# Changes at the interface between an antibody Fv and 6,7-dimethyl-8-ribityllumazine synthase

Target, 6,7-dimethyl-8-ribityllumazine synthase: MNKVLIVEATLHPDTADALSSAVRFVLEQNGIEYERVQVSGIFEIPAAVSIALDAFDYDGAIVVGSLIGQESITLNTIYQECARGVNDISIHFSLPIGFGIFMVENEAQALEQASAIGKQAATCCLELIKIKNLYQSFHNDSGSGYKN

Starting design, an antibody Fv, each chain numbered in sequence from its first residue: VH: EVQLQQSGPELVQPGASVKISCKTSGYDFDANSIHWVKQSHGKSLEWIGGIKPDDGETSYKQSFKDKATLTVDKSSSTAYMELNSLTSEDSAVYYCATAGHIYWGQGTLVTVSA VL: DILLTQSPAILSVSPGERVSFSCRASQSIDTYLHWFQQRINGSPRLLIEYATTSLSGIPSRFSGSGSGTDFTLTINSVESEDIADYYCQQKKEDPRTFGSGTKLEIK

Predicted starting complex, target first:
Amino acid sequence: MNKVLIVEATLHPDTADALSSAVRFVLEQNGIEYERVQVSGIFEIPAAVSIALDAFDYDGAIVVGSLIGQESITLNTIYQECARGVNDISIHFSLPIGFGIFMVENEAQALEQASAIGKQAATCCLELIKIKNLYQSFHNDSGSGYKN
Amino acid sequence: EVQLQQSGPELVQPGASVKISCKTSGYDFDANSIHWVKQSHGKSLEWIGGIKPDDGETSYKQSFKDKATLTVDKSSSTAYMELNSLTSEDSAVYYCATAGHIYWGQGTLVTVSA
Amino acid sequence: DILLTQSPAILSVSPGERVSFSCRASQSIDTYLHWFQQRINGSPRLLIEYATTSLSGIPSRFSGSGSGTDFTLTINSVESEDIADYYCQQKKEDPRTFGSGTKLEIK
Repeated sequence: MNKVLIVEATLHPDTADALSSAVRFVLEQNGIEYERVQVSGIFEIPAAVSIALDAFDYDGAIVVGSLIGQESITLNTIYQECARGVNDISIHFSLPIGFGIFMVENEAQALEQASAIGKQAATCCLELIKIKNLYQSFHNDSGSGYKN
Repeated sequence: EVQLQQSGPELVQPGASVKISCKTSGYDFDANSIHWVKQSHGKSLEWIGGIKPDDGETSYKQSFKDKATLTVDKSSSTAYMELNSLTSEDSAVYYCATAGHIYWGQGTLVTVSA
Repeated sequence: DILLTQSPAILSVSPGERVSFSCRASQSIDTYLHWFQQRINGSPRLLIEYATTSLSGIPSRFSGSGSGTDFTLTINSVESEDIADYYCQQKKEDPRTFGSGTKLEIK
């Protein structure tokens, strides 16, 4: 049974709810179980994923959150470090991760995009799970388990 | 374009119930909460509650828990608020608003008269 | 419930003047404070979200500041179209609450 971790940044709660709803819609339509972890901002997301992976096994993860505000060096750095950290975890652990983190100027823009972004992140995660399962079946057919 | 179109004014007698509709368009209704706000004549705004269409989860201000019932119809992208056991203190304009309170309906006047 | 206290109840100013609206929370709400404009017979209109962020289409003369418990909405040069009631709202926790409002009048 597939189980996916959803890590949600909730600094902007209404946008976070919209992202989460979109992700959960896709997962439920595909019969995928999930667990939710909430953090304050997107900077905490890579650490939350890493901590959860140390404790439990997941077939994939989906990270969602928004940065809302005027462009600045601080906001760009937070976004870039989050994206880098999430990508590093995905590659290092061969873990499917759907990425639904984005930057906008205000919450109206965030709410306009949230549903599509959340659904796309979930869909990408499920596609990567299928790729991983395919290549694990080749290992199982060869008499050995999946290796990173 | 996001639009919230509310049902028209209601004139009702004390003790009756009323159901206000809020038809939405231009955004993903299922993923976004709808909130309801009361404004008595010449007075401030008062949050009544909100509903998440995806699972029907509701949150109410305590003073409205026994007064208001929030529901949605996802097939028509319409939110509803039912007010029961109306008294003169329930006479107000009632608004629906999207998540974040960014877009608002035009308001529905409810008048409770003897 | 988090109480929002707006002061003064009425601001009377001349066109072109700078005005400030005060909103104070009964406990810290970080930056979860939003400002609304309501013209006569109109629906509320969100001006400023999260204390300082203006929505698209809001005139640049409007700005917000503050965090924690003390918040300010400023109009740096009042225009006649700015005649309205102004409300602050917190979304830190449910129940979401509004201030009592400040009426802006032109002398």

Every structure and outcome below was computed by a model, and none has been checked by experiment.

## CDR-H3 and the light-chain edge

Step 1 put valine in place of heavy Ala99 and lysine in place of light Glu49. The pair was far less likely to bind, by the model, so the parent stayed. In the parent, Ala99 packed on the target's Asp14 and Leu111, while the side chain of Glu49 hydrogen-bonded to the backbone of the target's Glu107. The model could not place either new residue with confidence. Lysine's charge might have been expected to suit Glu107, so the contacts do not explain the result.

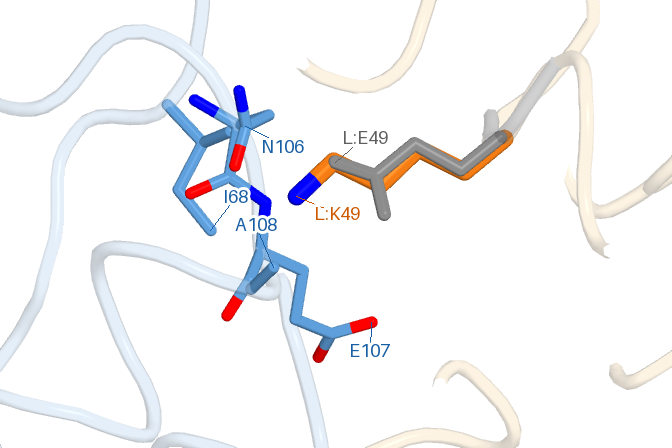
Lysine in place of light Glu49, laid onto the earlier design's pose, near the target's Ile68, Asn106, Glu107 and Ala108 (old side chain gray, new one orange, target residues blue). The close-ups each come from a single predicted structure, whose polar contacts are dashed; only those that persist from model to model count as bonds in the text.

Step 2 put threonine in place of light Tyr32 and arginine in place of light Leu55. Together they were predicted to be harmful, and the parent was kept. Tyr32 had packed on the target's Leu11 and Pro13, and its side chain had hydrogen-bonded to the backbone of Leu11; Thr32 kept no steady contact. Leu55 had only grazed the target's Asn106, and Arg55 found nothing lasting. Threonine is probably too small to replace the tyrosine ring, though the two changes were not separated.

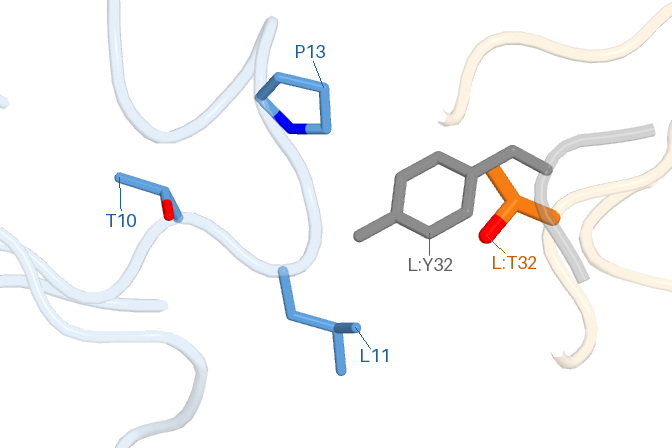
Threonine in place of light Tyr32, near the target's Thr10, Leu11 and Pro13.

Step 3 put proline in place of heavy Gly100 and arginine in place of light Tyr32. This design was far inferior to the parent by the score and was dropped. The backbone of Gly100 had hydrogen-bonded to the target's Asp14, and Tyr32 had made the contacts described in step 2. Neither replacement was placed reliably. Proline's rigid ring may have disturbed the loop, but the arginine could equally be to blame.

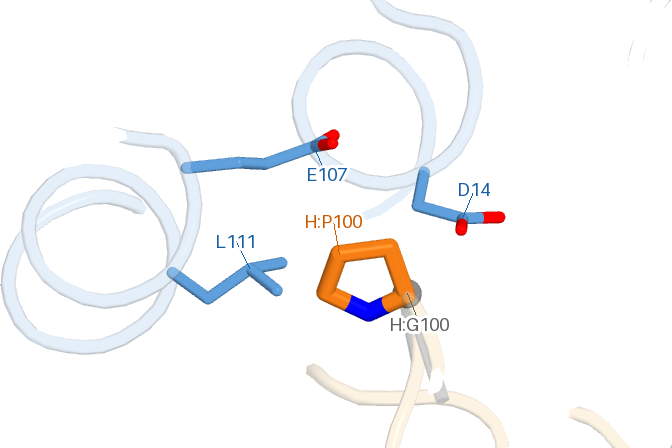
Proline in place of heavy Gly100, near the target's Asp14, Glu107 and Leu111.

Step 4 put serine in place of heavy Ala99, with no other change. It was predicted to be very harmful, and the parent was unchanged. Ala99 had packed on the target's Asp14 and Leu111, and the model gave Ser99 no dependable position. Serine is only slightly larger than alanine but polar, which may suit the contact with Leu111 poorly. Valine had also fared badly here, in a pair, so the spot may have little room as well.

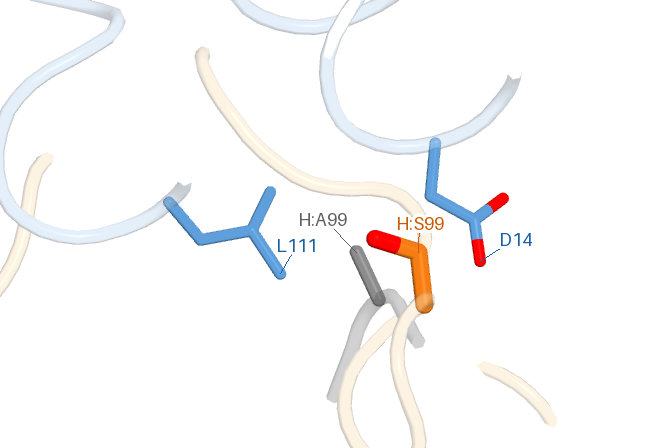
Serine in place of heavy Ala99, laid onto the earlier design's pose, near the target's Asp14 and Leu111.

## CDR-H2, CDR-H1 and the light-chain loops

Step 5 put glutamate in place of heavy Asp54 and arginine in place of light Tyr50. The pair was expected to reduce affinity greatly, and the parent remained. Asp54 had hydrogen-bonded to the target's Ser21 and formed a salt bridge with its Arg24. Tyr50 had packed on the target's His12 and Glu107 and hydrogen-bonded to Glu107. Neither new side chain had a trustworthy placement. Losing the aromatic ring at light 50 is one possible cause, but the step cannot separate it from the change at heavy 54.

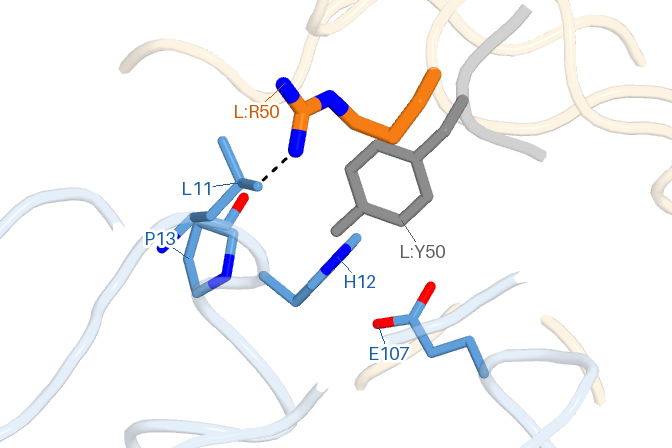
Arginine in place of light Tyr50, near the target's Leu11, His12, Pro13 and Glu107.

Step 6 put tyrosine in place of heavy Ala31. It was predicted to be harmless, about level with the parent, and was not carried forward. Ala31 had made only marginal contact, whereas Tyr31 packed on the target's Ser21, Ala22, Phe25, Ser115 and Lys119. Meanwhile, heavy Ala99 lost its packing on the target's Asp14, which may have offset the gain.

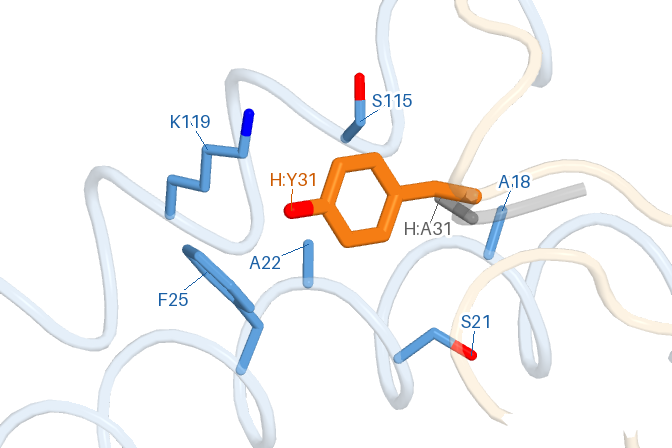
Tyrosine in place of heavy Ala31, near the target's Ala18, Ser21, Ala22, Phe25, Ser115 and Lys119.

Step 7 put threonine in place of light Arg96. The change was far less likely to bind, by the model, and the parent stood. Arg96 had formed a salt bridge with the target's Asp14, and Thr96 could not be positioned with confidence. Threonine carries no charge, so the loss of that pairing is the likely reason.

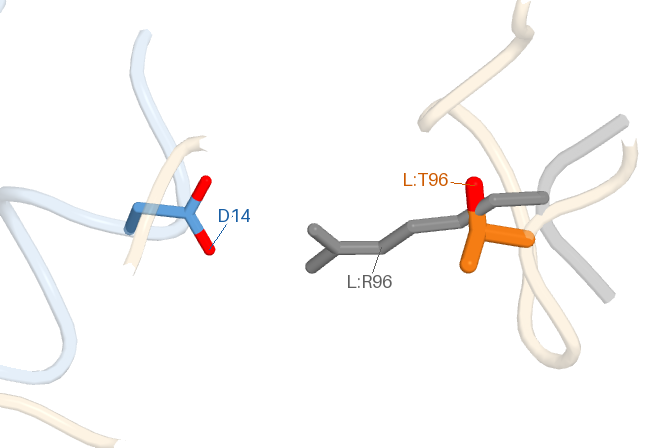
Threonine in place of light Arg96, near the target's Asp14.

Step 8 put valine in place of heavy Asn32. It was inferior to the parent by the score and was set aside. Asn32 had lightly touched the target's Ala18 and Leu111, and Val32 lightly touched Leu111 alone. So small a difference does not account for the result.

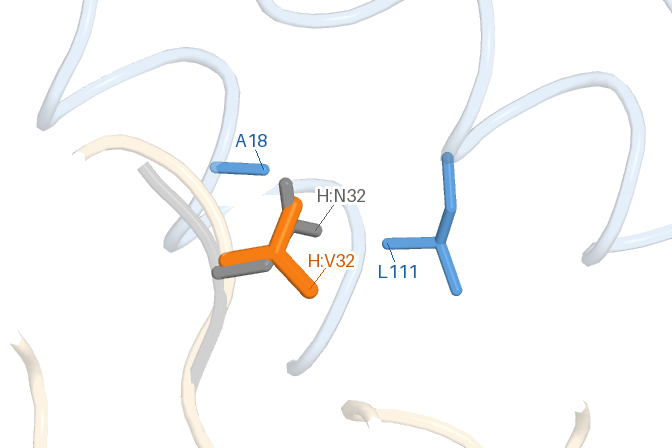
Valine in place of heavy Asn32, near the target's Ala18 and Leu111.

Step 9 put glycine in place of heavy Asp54 and aspartate in place of light Ser54. The pair was expected to reduce affinity, and the parent was retained. Heavy Gly54 lost the hydrogen bond to the target's Ser21 and the salt bridge with its Arg24, although neighboring heavy Asp55 took up a salt bridge with Arg24. Light residue 54 grazed the target's Asn106 before and after. The missing side chain at heavy 54 is the likelier cause, but the pair was not split.

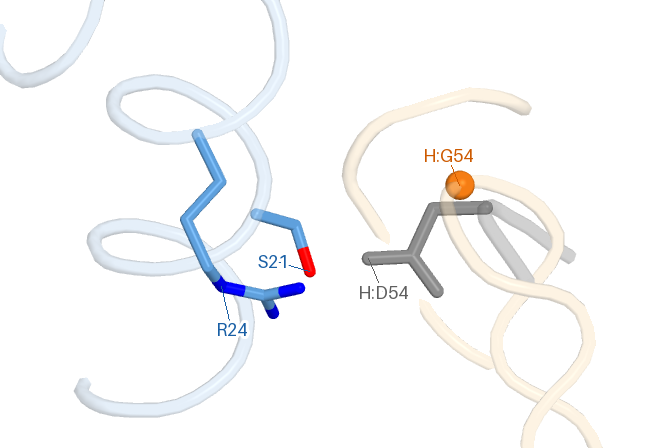
Glycine in place of heavy Asp54, near the target's Ser21 and Arg24.

## CDR-H1 and CDR-H2 against the target's helices

Step 10 put tyrosine in place of both heavy Ala31 and heavy Asp54. The design was more likely to bind, by the model, and became the parent. Tyr31 packed as it had in step 6. Tyr54 gave up the acid's contacts but packed on the target's Ser21, Arg24 and Phe25 and hydrogen-bonded to its Glu28, while heavy Asp55 formed a salt bridge with Arg24. Heavy Asp28 lost its salt bridge with the target's Lys119. Because Tyr31 alone had been neutral, the predicted gain seems to depend on Tyr54, whose ring suits Phe25.

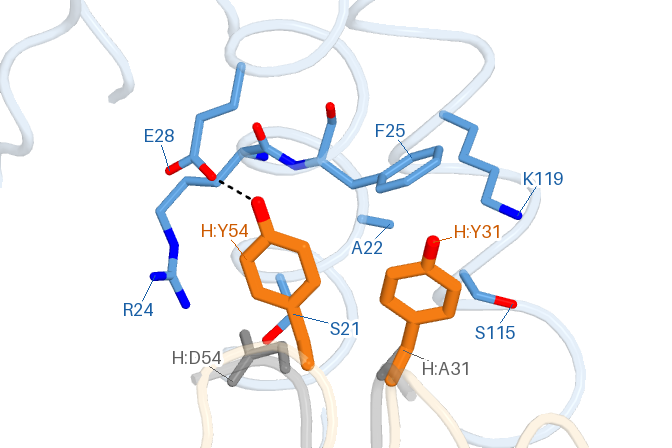
Tyrosine in place of heavy Ala31 and heavy Asp54, near the target's Ser21, Ala22, Arg24, Phe25, Glu28, Ser115 and Lys119.

Step 11 put glutamine in place of heavy Asn32 and alanine in place of heavy Gly100. The pair was superior by the score and became the new parent. The side chain of Gln32 hydrogen-bonded to the backbone of the target's Leu111 and packed on that residue, which Asn32 had merely brushed. Ala100 kept the backbone hydrogen bond to the target's Asp14 and added packing on Asp14 and Glu107. Glutamine's extra length may explain its better reach, but credit cannot be divided between the two.

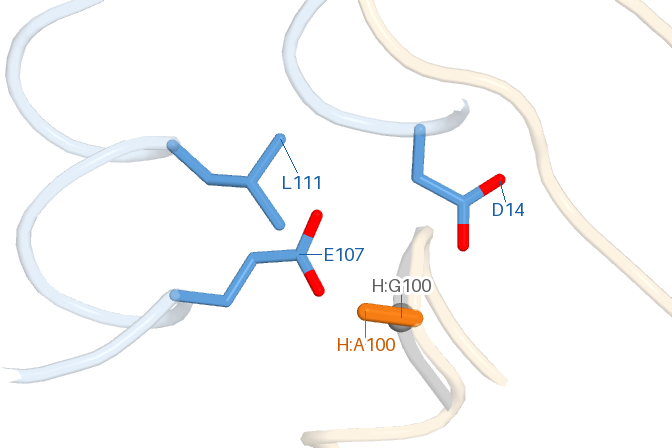
Alanine in place of heavy Gly100, near the target's Asp14, Glu107 and Leu111.

Step 12 put glycine in place of heavy Asp55 and alanine in place of light Ser56. Together they were predicted to make almost no difference, and the parent was kept. Gly55 lost the salt bridge with the target's Arg24, while light residue 56 had only slight contact either way. The aspartate's salt bridge may therefore have contributed little.

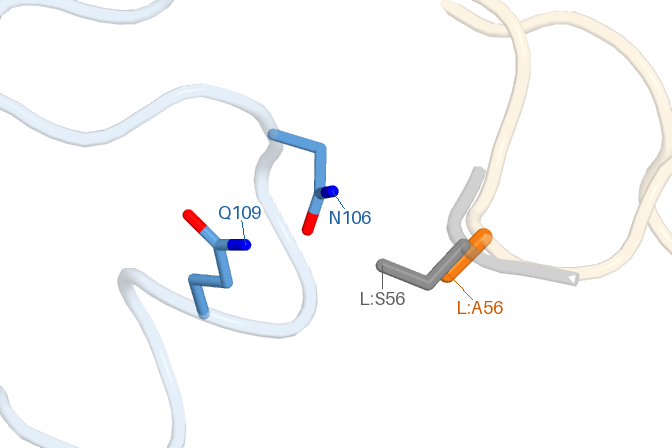
Alanine in place of light Ser56, near the target's Asn106 and Gln109.

Step 13 put alanine in place of heavy Tyr31 and tyrosine in place of heavy Gln32. The pair was predicted to be severely harmful, and the parent did not change. Tyr32 still packed on the target's Leu111 and hydrogen-bonded to its backbone, but Ala31 lost the broad packing of Tyr31. That loss is the more visible suspect, though the changes came together.

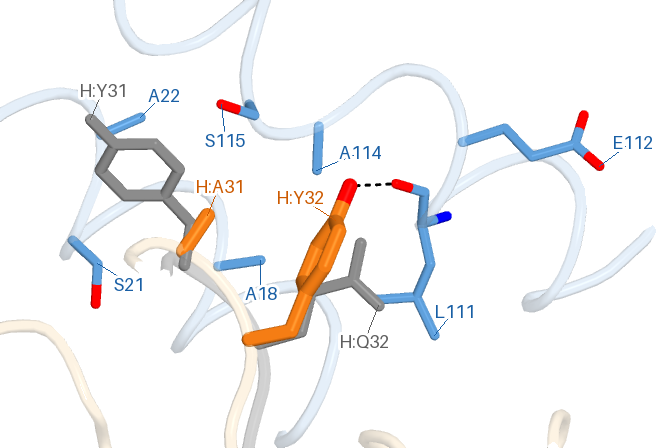
Alanine in place of heavy Tyr31 and tyrosine in place of heavy Gln32, near the target's Ala18, Ser21, Ala22, Leu111, Glu112, Ala114 and Ser115.

Step 14 put valine in place of heavy Tyr31 and glutamate in place of heavy Gln32. It was far inferior to the parent by the score and was not kept. Val31 still packed on the target's Ser21, Ala22 and Ser115 but no longer on Phe25 or Lys119. Glu32 lost the hydrogen bond to the backbone of Leu111. Valine's smaller size and glutamate's charge may both have counted.

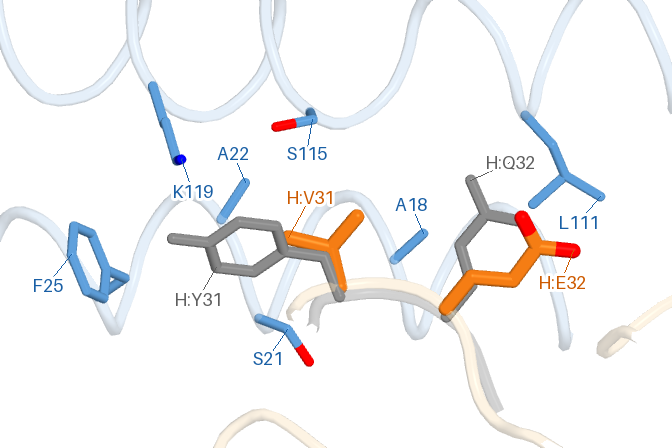
Valine in place of heavy Tyr31 and glutamate in place of heavy Gln32, near the target's Ala18, Ser21, Ala22, Phe25, Leu111, Ser115 and Lys119.

Step 15 put glutamate in place of heavy Asp55. This single change was expected to enhance affinity, and it became the parent. Glu55 kept the salt bridge with the target's Arg24, packed on that residue and hydrogen-bonded to Ser21. In exchange, heavy Tyr54 lost its packing on Ser21 and Arg24, and heavy Tyr31 its hydrogen bond to Lys119. The longer acid probably reaches both partners more easily.

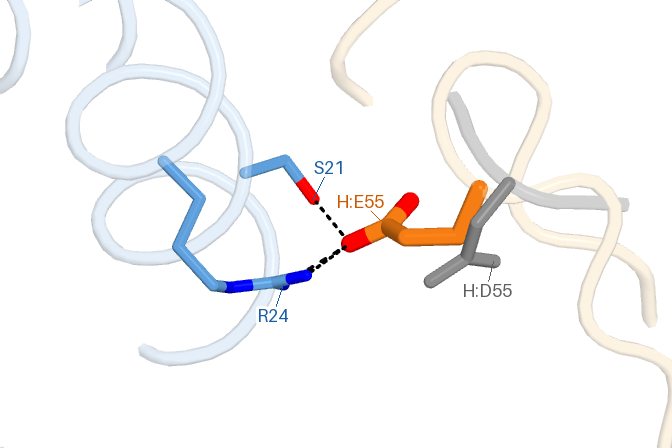
Glutamate in place of heavy Asp55, near the target's Ser21 and Arg24.

## The resulting design

The best design was the one from step 15, with heavy Tyr31, Gln32, Tyr54, Glu55 and Ala100. It was far more likely to bind than the starting design, by the model.

Final design: VH: EVQLQQSGPELVQPGASVKISCKTSGYDFDYQSIHWVKQSHGKSLEWIGGIKPYEGETSYKQSFKDKATLTVDKSSSTAYMELNSLTSEDSAVYYCATAAHIYWGQGTLVTVSA VL: DILLTQSPAILSVSPGERVSFSCRASQSIDTYLHWFQQRINGSPRLLIEYATTSLSGIPSRFSGSGSGTDFTLTINSVESEDIADYYCQQKKEDPRTFGSGTKLEIK

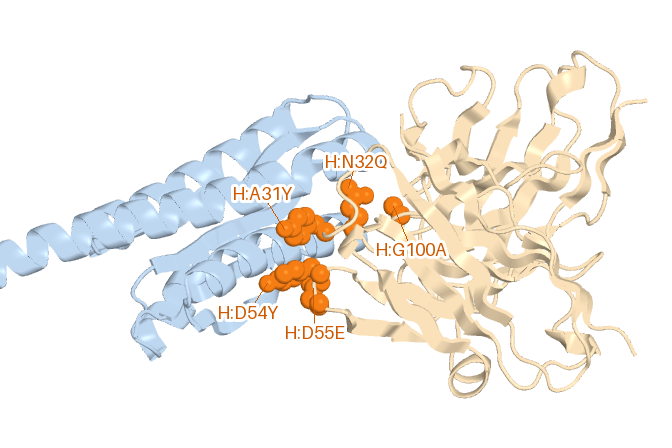
The whole final complex, with the target pale blue, the binder pale orange and the side chains that differ from the start shown as orange spheres.

## What this target wants from a binder

On the heavy chain, the predictions favored aromatic side chains at 31 and 54, facing the helical surface around the target's Phe25. Tyr31 showed no benefit alone, and Tyr54 was tested only beside it. At 55, glutamate was favored for the target's Arg24 and Ser21, whereas glycine, tested in a pair, was tolerated in place of aspartate. Glutamine at 32 seemed to suit Leu111, although it arrived together with Ala100.

In CDR-H3, residue 99 is best left as alanine: serine alone was predicted to be very harmful, and valine did no better in a pair. Alanine is favored at 100, and proline looks risky.

On the light chain, Arg96 should keep its positive charge opposite the target's Asp14. Tyr32, Glu49 and Tyr50 are also best kept, with less certainty, because their replacements were always tested alongside other changes.